# Fitting an antibody around a tryptophan loop

A tryptophan in a surface loop, with a valine and an aspartate close by, marks this site on a pyridoxamine 5'-phosphate oxidase N-terminal domain-containing protein. The binder is an antibody Fv, numbered sequentially along its heavy and light chains. All structures and binding changes here are computed by a model, and none is measured.

Target: MSSLDSILKNSLSQASPHTKEVYSQNPLTANEVIELANSRVLTLAATVRPDGRPHLSPTDLVVVDGVFYLGVDMSMARYRNLRQNPAVTVMLADGWKRQAILEGNADFLDMKSETARGVLEAQKKKYGWVTDALAEFRPAKAFTWKTK

Starting binder: VH: DVQLQESGPSLVKPSQTLSLTCSVTGDFLLRFALSWIRKFPGNRLEYMGYVEFDGETEYNPSLKSRISITRDTSKNQYYLDLNSVTTEDTATYYCANSGPYYWGQGTLVTVSA VL: DIVLTQSPATLSVTPGNSVSLSCRASQSVDIALHWYQQKSHESPRLLIKAIDYLMSGIPSRFSGSGSGTDFTLSINSVETEDFGMYFCQQSFGGSSTFGGGTKLEIK

A model of the two together, with the target as the first chain:
């Protein structure tokens, strides 16, 4: 994922002075973000309800070939929210040790596709279950932090 | 890892409220919505509804007037309340994650005078 | 509500033979059609998710197919451990329903 390095750099360079001060001290590298995303840490997705109110829920997240994917069940509010508004923010938190906030969009895969099958296998390997929908998550901004 | 266990009375009288508890492993609350499903005599399954991480619920329309699914996050517990039961509510009640994929063992509730 | 109709209600089969179980939806459920097995005295077990995705630990003699409103669970060369109830379930939208089930029993 060559673009994740650029996203991390550009996010800080374009941030407010306060955001720069907070997130420039101990950032994660792109590889560290991928490693965090591949671990079983607290992972939250913030989506937009039809009435514009925020919705926050735990989510499956997997990385396949450097691309992020969200697991989504069609019966859940997160699915309905993403169908009408692809905007999503994902937070990965390994307690206070490491955190990543990724802002971007998610678009649903064709579940019959070869890509979706590979992502389902990754989801099953990581979590022991699968969802009936998958969305490719494309970060546009990222803010990260780790402790020393 | 993920464990769910139903508990509650095995016998309820008609017109009363059926109240069941699902106890979950502590990390369940951070990972899953919780569903209630029941199996009637004759092996028919009915999805009753679920509660999400934020407390939002979705109920089977046929039960919507008399069902409540709630939770107490401090106790790692979820609850099913079904009001105004009749003998037709006799079933084995399961709690499960969204999907569902992980299931409790089920508890038989008989509604009888 | 989306009604799932399973047929036949009971299927008697000699071990070693192959069977197909039908699930028909009253309207399209896209790919959100799943298959469960329930043996006596056990909780249901997810066999197949999203029409044809075989869950880990489920034997390859199980397969799913179909689209839209017509779905099939196939068991190639039934084994004695396969007898029990089979349910389809749809999760399209916000309200989930199960089919009425097919009992697979020894002939």
């Amino acid at each position: 994922m060559s673009s994740l390095d650029s996203i991390l750099k550009n996010s800080l360079s374009q941030a407010s002075p306060h955001t720069k001060e907070v997130y420039s001290q101990n950032p994660l590298t792109a590889n560290e973000v991928i490693e965090l995303a591949n671990s079983r840490v607290l992972t939250l997705a913030a989506t937009v309800r039809p009435d514009g109110r925020p919705h926050l829920s735990p989510t499956d997240l997997v990385v396949v070939d450097g691309v992020f994917y969200l697991g989504v069940d069609m019966s859940m509010a997160r699915y309905r929210n993403l169908r009408q508004n692809p905007a999503v923010t994902v937070m990965l938190a390994d307690g206070w040790k490491r955190q990543a906030i990724l802002e971007g969009n998610a678009d649903f895969l064709d579940m019959k596709s070869e890509t979706a099958r590979g992502v389902l296998e990754a989801q099953k390997k990581k979590y022991g279950w699968v969802t009936d929908a998958l969305a490719e998550f494309r970060p546009a901004k990222a803010f990260t932090w780790k402790t020393k | 890892d993920v464990q769910l266990q139903e508990s509650g009375p095995s016998l309820v009288k008609p017109s009363q409220t059926l109240s069941l508890t699902c106890s979950v492993t502590g990390d369940f609350l951070l990972r899953f919505a919780l569903s209630w499903i029941r199996k009637f005599p004759g092996n028919r399954l009915e999805y009753m509804g679920y509660v999400e991480f934020d407390g939002e619920t979705e109920y089977n329309p046929s039960l919507k007037s008399r069902i409540s699914i709630t939770r107490d996050t401090s106790k790692n517990q979820y609850y099913l309340d079904l009001n105004s039961v009749t003998t037709e509510d006799t079933a084995t009640y399961y709690c499960a994650n969204s999907g569902p994929y992980y299931w409790g063992q089920g508890t038989l509730v008989t509604v009888s005078a | 509500d989306i009604v799932l109709t399973q047929s036949p209600a009971t299927l008697s089969v000699t071990p070693g033979n192959s069977v197909s179980l039908s699930c028909r939806a009253s309207q399209s459920v896209d790919i959100a059609l799943h298959w469960y097995q329930q043996k006596s005295h056990e909780s249901p077990r997810l066999l197949i998710k999203a029409i044809d995705y075989l869950m880990s630990g489920i034997p390859s003699r199980f397969s799913g197919s179909g689209s839209g409103t017509d779905f099939t669970l196939s068991i190639n060369s039934v084994e004695t451990e396969d007898f029990g109830m089979y349910f389809c379930q749809q999760s399209f939208g916000g309200s989930s329903t199960f089919g009425g089930g097919t009992k697979l029993e020894i002939k």

## Heavy CDR3 and the central contacts

Would ordering heavy Pro100Arg give a better binder than the starting design? The proline has no steady contact with the target.

Prediction: Yes, a better binder, and it becomes the running best. The arginine has no steady partner either, and heavy Tyr50 stops packing on target Met76, so the contacts leave the gain unexplained.

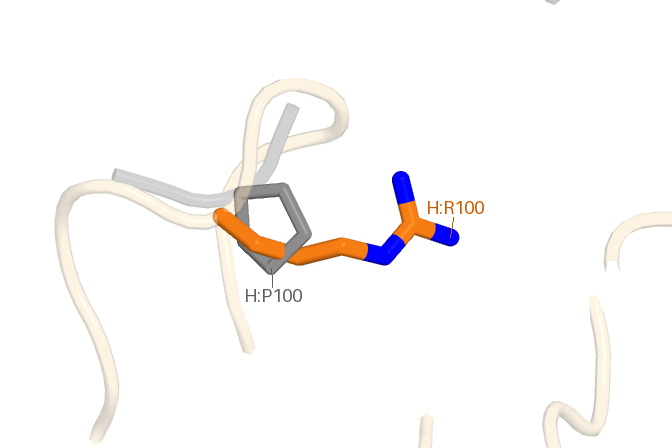
Heavy Pro100Arg, with the old side chain gray and the new one orange; target residues, blue in these close-ups, are too distant to appear. These views use one predicted model apiece and draw its polar contacts as dashes; some don't hold up in repeat predictions, and the text doesn't count them.

Does predicted binding survive heavy Phe32Met/Glu52Asn with light Ala50Ser/Tyr53Pro intact? Phe32 lies against target Trp129, and Glu52 hydrogen-bonds to target His55 and the Ala77 backbone. Ala50 touches target Asp132, while Tyr53 packs on target Leu120 and Val130 and hydrogen-bonds to Glu121.

Prediction: No, it weakens greatly, and the model cannot place the antibody with confidence. Several contacts are at stake together, so no single replacement can be blamed.

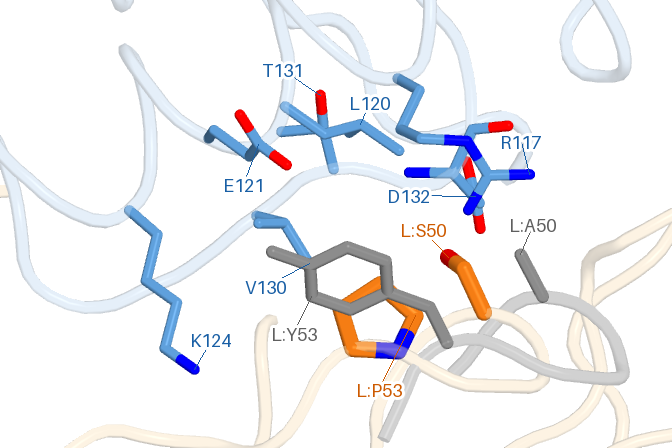
Light Ala50Ser/Tyr53Pro, with target Leu120, Glu121, Val130 and Asp132.

Is light Ile31Val/Tyr53Asp/Ser91Lys expected to be a stronger binder than the running best? Ile31 rests on target Met74 and Met111, and Tyr53 bridges the target's helix and loop. Ser91 hydrogen-bonds to target Asp132 and, backbone to backbone, to Ser75.

Prediction: No, far weaker, with no reliable pose. Aspartate may be repelled by target Glu121, and lysine may be too long for its space.

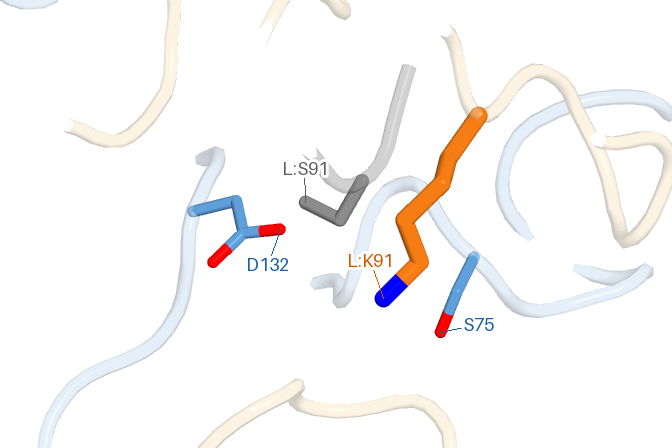
Light Ser91Lys, with target Ser75 and Asp132.

Could we check whether heavy Ser98Arg is a better binder than the running best? The serine only grazes target Asp73 and Met76.

Prediction: No, it is a poorer binder. The arginine forms a salt bridge with target Asp60 and packs on Met76, but also approaches Arg78. Repulsion there may outweigh the new attraction.

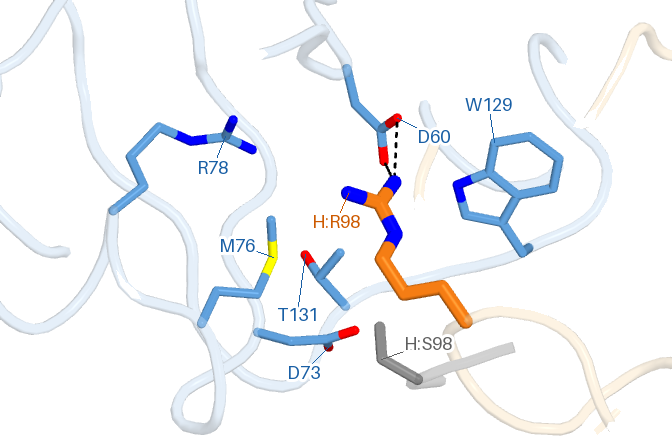
Heavy Ser98Arg, with target Asp60, Asp73, Met76 and Arg78.

Is heavy Tyr101Val with light Tyr53Phe/Ser91Gly harmful or helpful? Tyr101 packs on target Trp129 and Val130 and hydrogen-bonds to the Val130 backbone. Tyr53 and Ser91 hydrogen-bond to target Glu121 and Asp132, respectively.

Prediction: Very harmful, apparently, and no dependable pose emerges. Removing three hydroxyls and a ring may cost too much at once, though their shares are unknown.

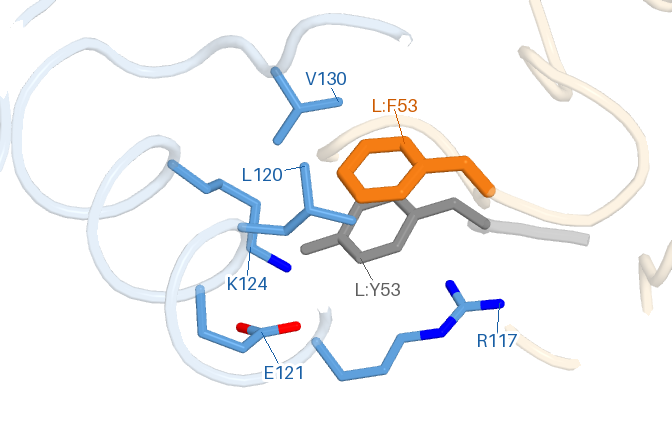
Light Tyr53Phe laid onto the earlier design's pose, with target Leu120, Glu121 and Val130.

## Charge pairs and the light-chain face

Is heavy Tyr50Arg/Asp54Ser with light Lys49Leu/Ser91Thr predicted to bind more tightly than the running best? Tyr50 and Ser91 both hydrogen-bond to the target Ser75 backbone, and Ser91 also to Asp132. Asp54 pairs with target Arg49, and framework Lys49 with target Asp73.

Prediction: No, less tightly. Both salt bridges vanish, Thr91 makes only glancing contact, and Arg50 keeps its backbone bond but nears target Arg80. A new bridge from heavy Arg31 to target Asp60 seemingly cannot compensate.

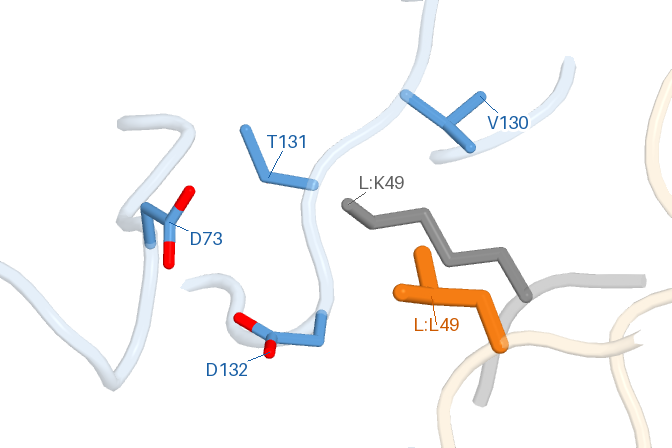
Light Lys49Leu, with target Asp73, Val130, Thr131 and Asp132.

Would ordering light Tyr53Ser give a better binder? This CDR2 tyrosine covers target Leu120 and Val130 and hydrogen-bonds to Glu121.

Prediction: No, a worse binder. Serine hardly reaches the two hydrophobic residues and loses the hydrogen bond. A hydroxyl alone seems insufficient without the ring that carries it across the gap.

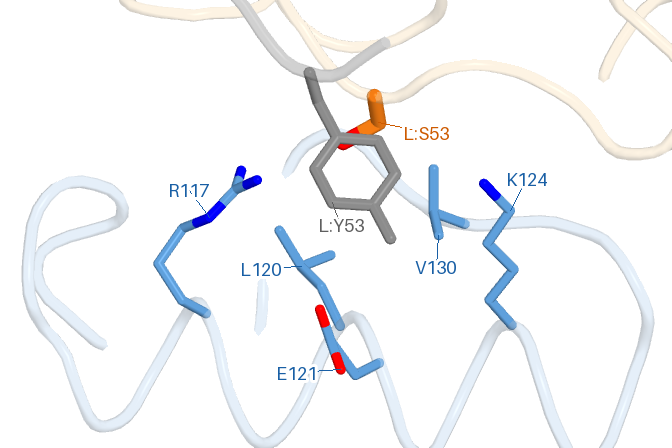
Light Tyr53Ser, with target Leu120, Glu121, Lys124 and Val130.

Does modelled binding survive light Ile31Tyr/Phe92Arg/Gly94Ser intact? Ile31 packs on target Met74 and Met111, Phe92 brushes Met74, and Gly94 has no lasting contact.

Prediction: Yes, and it improves, so all three are carried forward. Tyr31 lies against target Met111 and Lys112, light Asp30 now meets Met74, and Arg92 and Ser94 touch the target only lightly. Wider coverage by the ring may help, but it is not tested alone.

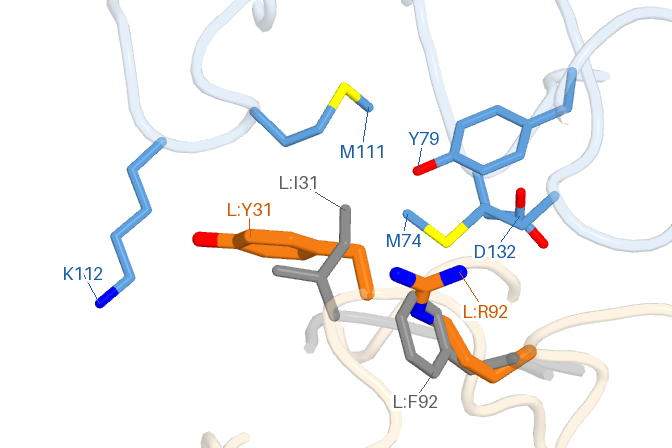
Light Ile31Tyr/Phe92Arg, with target Met74, Tyr79, Met111 and Lys112.

Is light Met55Leu expected to be a stronger binder than the running best? The methionine now rests on target Trp129.

Prediction: No, about equivalent, so methionine stays. Leucine makes no steady contact, suggesting that this bit of packing contributes little.

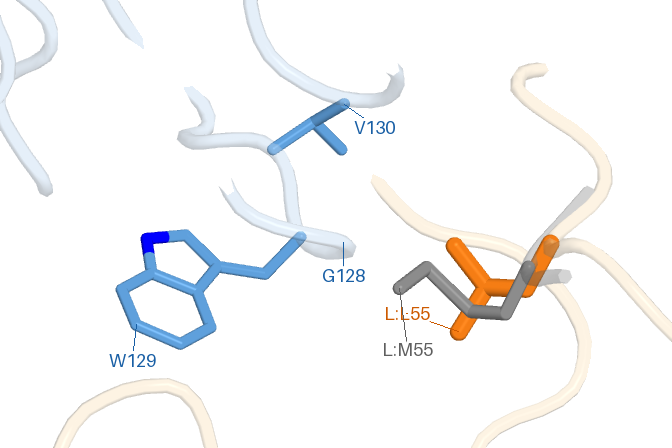
Light Met55Leu, with target Gly128, Trp129 and Val130.

## Light CDR3 and the heavy loops

Could we check whether heavy Leu29Met/Glu52Asp/Tyr102Thr with light Ser91Arg beats the running best? Leu29 skims target Pro58, Glu52 hydrogen-bonds to target His55 and the Ala77 backbone, and Tyr102 packs on target Trp129. Ser91 bonds to target Ser75 and Asp132.

Prediction: No, it is a much poorer binder, and its placement is uncertain. A shortened acid, a missing ring and crowding at light 91 are all possible causes.

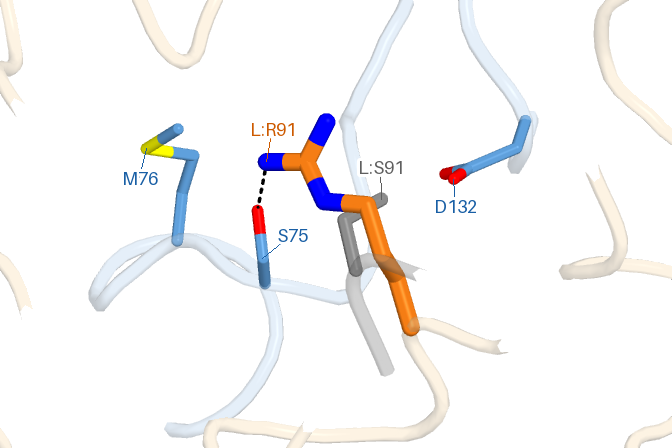
Light Ser91Arg, with target Ser75, Met76 and Asp132.

Is heavy Phe53Trp/Tyr101His with light Ser91Gly/Gly93Asp harmful or helpful? Phe53 sits on target Pro58, and Tyr101 engages target Trp129 and the Val130 backbone. Ser91 bonds to target Ser75 and Asp132, while Gly93 grazes target Met74 and Ser75.

Prediction: Helpful, apparently, and this mutant becomes the running best. Trp53 and His101 preserve their predecessors' contacts, and Asp93 just brushes target Ser75. Gly91 loses the bond to target Asp132 but keeps the backbone bond to Ser75, so the serine hydroxyl is dispensable in this setting. The contacts do not reveal the source of the gain.

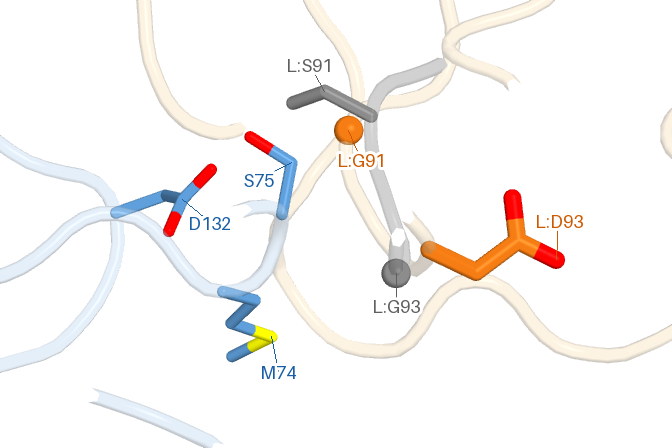
Light Ser91Gly/Gly93Asp, with target Met74, Ser75 and Asp132.

Is heavy Arg31Lys/Glu58Asp with light Asp30Thr predicted to bind more tightly than the running best? Arg31 has no steady partner, Glu58 forms a salt bridge with target Arg80, and Asp30 packs on target Met74.

Prediction: No, less tightly. Lys31 is also unpaired, Asp58 loses the bridge, and Thr30 scarcely meets target Met74. Aspartate is one carbon shorter than glutamate, and that lost reach may be part of the cost.

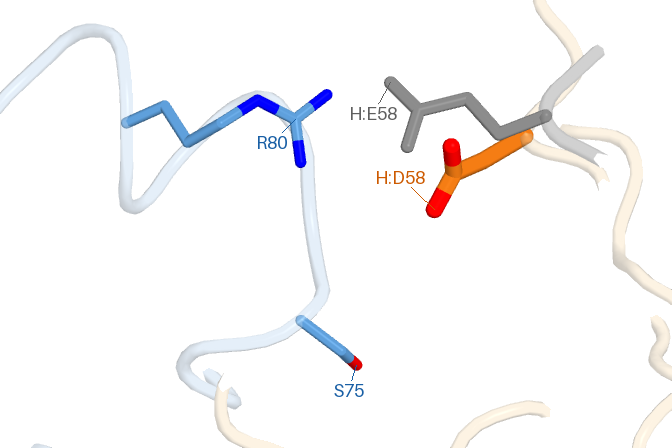
Heavy Glu58Asp, with target Ser75 and Arg80.

## The first and second CDRs

Would ordering heavy Leu30Ile give a better binder? The leucine has no consistent contact with the target.

Prediction: No, a roughly equivalent binder, so leucine stays. Ile30 reaches target Trp129 and heavy Phe28 and Leu29 meet target Pro58, while light Ala32 leaves target Asp132. These changes may simply offset one another.

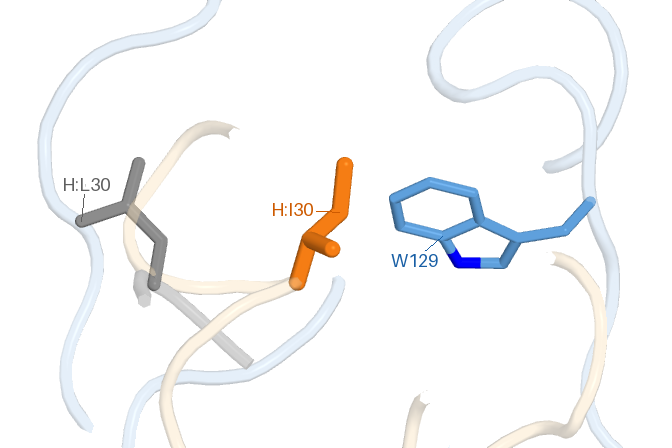
Heavy Leu30Ile beside target Trp129, with the old binder laid onto the new pose.

Does computed binding survive heavy Glu52Phe intact? The glutamate hydrogen-bonds to target His55 and packs on Met76.

Prediction: No, it weakens. Phenylalanine gives up both contacts and rests on target Ser57. The position probably needs a polar group that can reach the histidine.

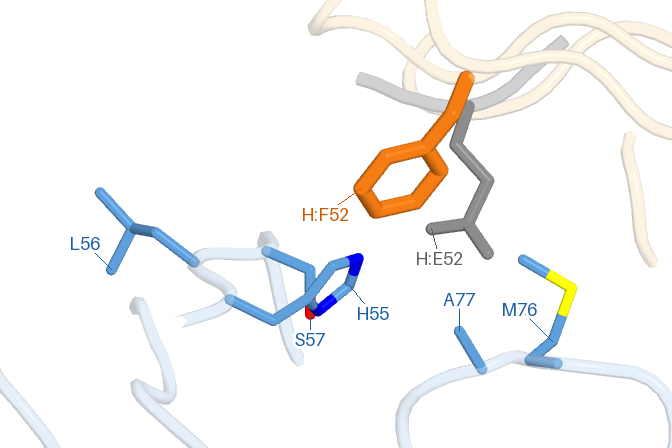
Heavy Glu52Phe, with target His55, Ser57 and Met76.

Is light Tyr53Ser/Ser56Leu/Arg92Gly/Ser94Asp expected to be a stronger binder than the running best? Tyr53 now packs on target Leu120, Glu121, Lys124 and Val130, hydrogen-bonding to both charged residues. Ser56 grazes target Lys124, Arg92 target Met74 and Tyr79, and Ser94 target Ser75 and Arg80.

Prediction: No, far weaker. Leu56 gains packing on target Lys124 and Gly128, but Ser53 and Gly92 make only faint contact and Asp94 none that lasts. Since Tyr53Ser is already unfavorable alone, it probably explains part of the drop.

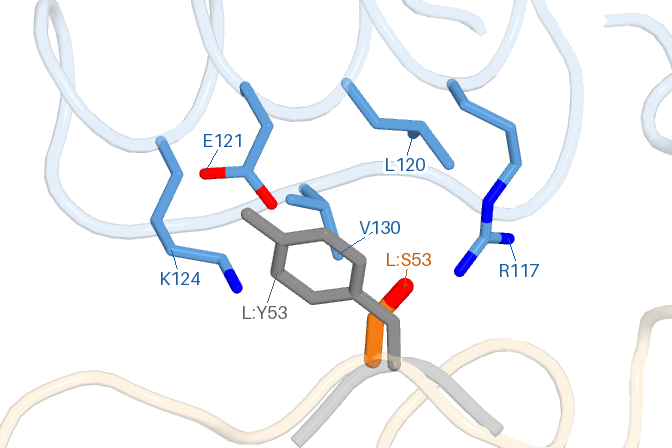
Light Tyr53Ser, with target Leu120, Glu121, Lys124 and Val130.

## The whole interface

The best design carries heavy Phe53Trp/Pro100Arg/Tyr101His and light Ile31Tyr/Ser91Gly/Phe92Arg/Gly93Asp/Gly94Ser. It is predicted to bind far better than the start, with a confidently modelled interface.

Final binder: VH: DVQLQESGPSLVKPSQTLSLTCSVTGDFLLRFALSWIRKFPGNRLEYMGYVEWDGETEYNPSLKSRISITRDTSKNQYYLDLNSVTTEDTATYYCANSGRHYWGQGTLVTVSA VL: DIVLTQSPATLSVTPGNSVSLSCRASQSVDYALHWYQQKSHESPRLLIKAIDYLMSGIPSRFSGSGSGTDFTLSINSVETEDFGMYFCQQGRDSSSTFGGGTKLEIK

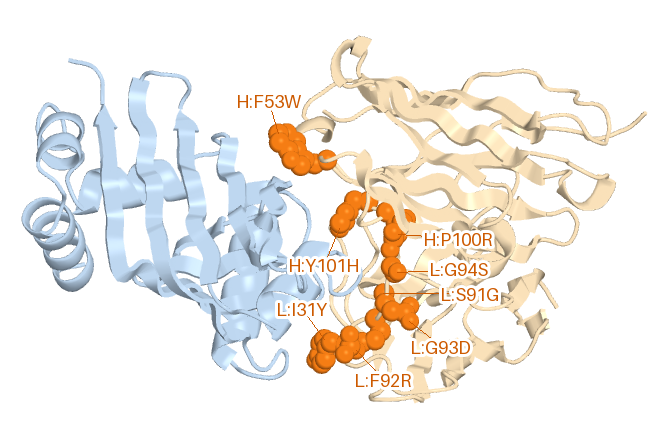
The final complex, with the target pale blue, the binder pale orange and side chains that differ from the start as orange spheres.

The predictions favor rings on the target's hydrophobic patches. The clearest case is tyrosine at light 53, spanning target Leu120 and Val130 while bonding to Glu121 and Lys124. In the best design, heavy His101 and Tyr102 also cover target Trp129, heavy Trp53 covers target Pro58, and light Tyr31 covers target Met111.

The favored polar contacts combine matching chemistry with sufficient reach. Heavy Glu52 meets target His55, heavy Asp54 and Glu56 meet target Arg49, and heavy Glu58 meets target Arg80. Light Lys49 pairs with target Asp73, and light His34 with target Asp132. Glycine or serine at light 91 preserves the backbone bond to target Ser75.

The predictions argue against shrinking light Tyr53, making heavy 52 hydrophobic, or placing arginine at heavy 98 near target Arg78. Shortened acids and long basic side chains at light 91 also look risky, although that evidence comes only from mutants with several replacements.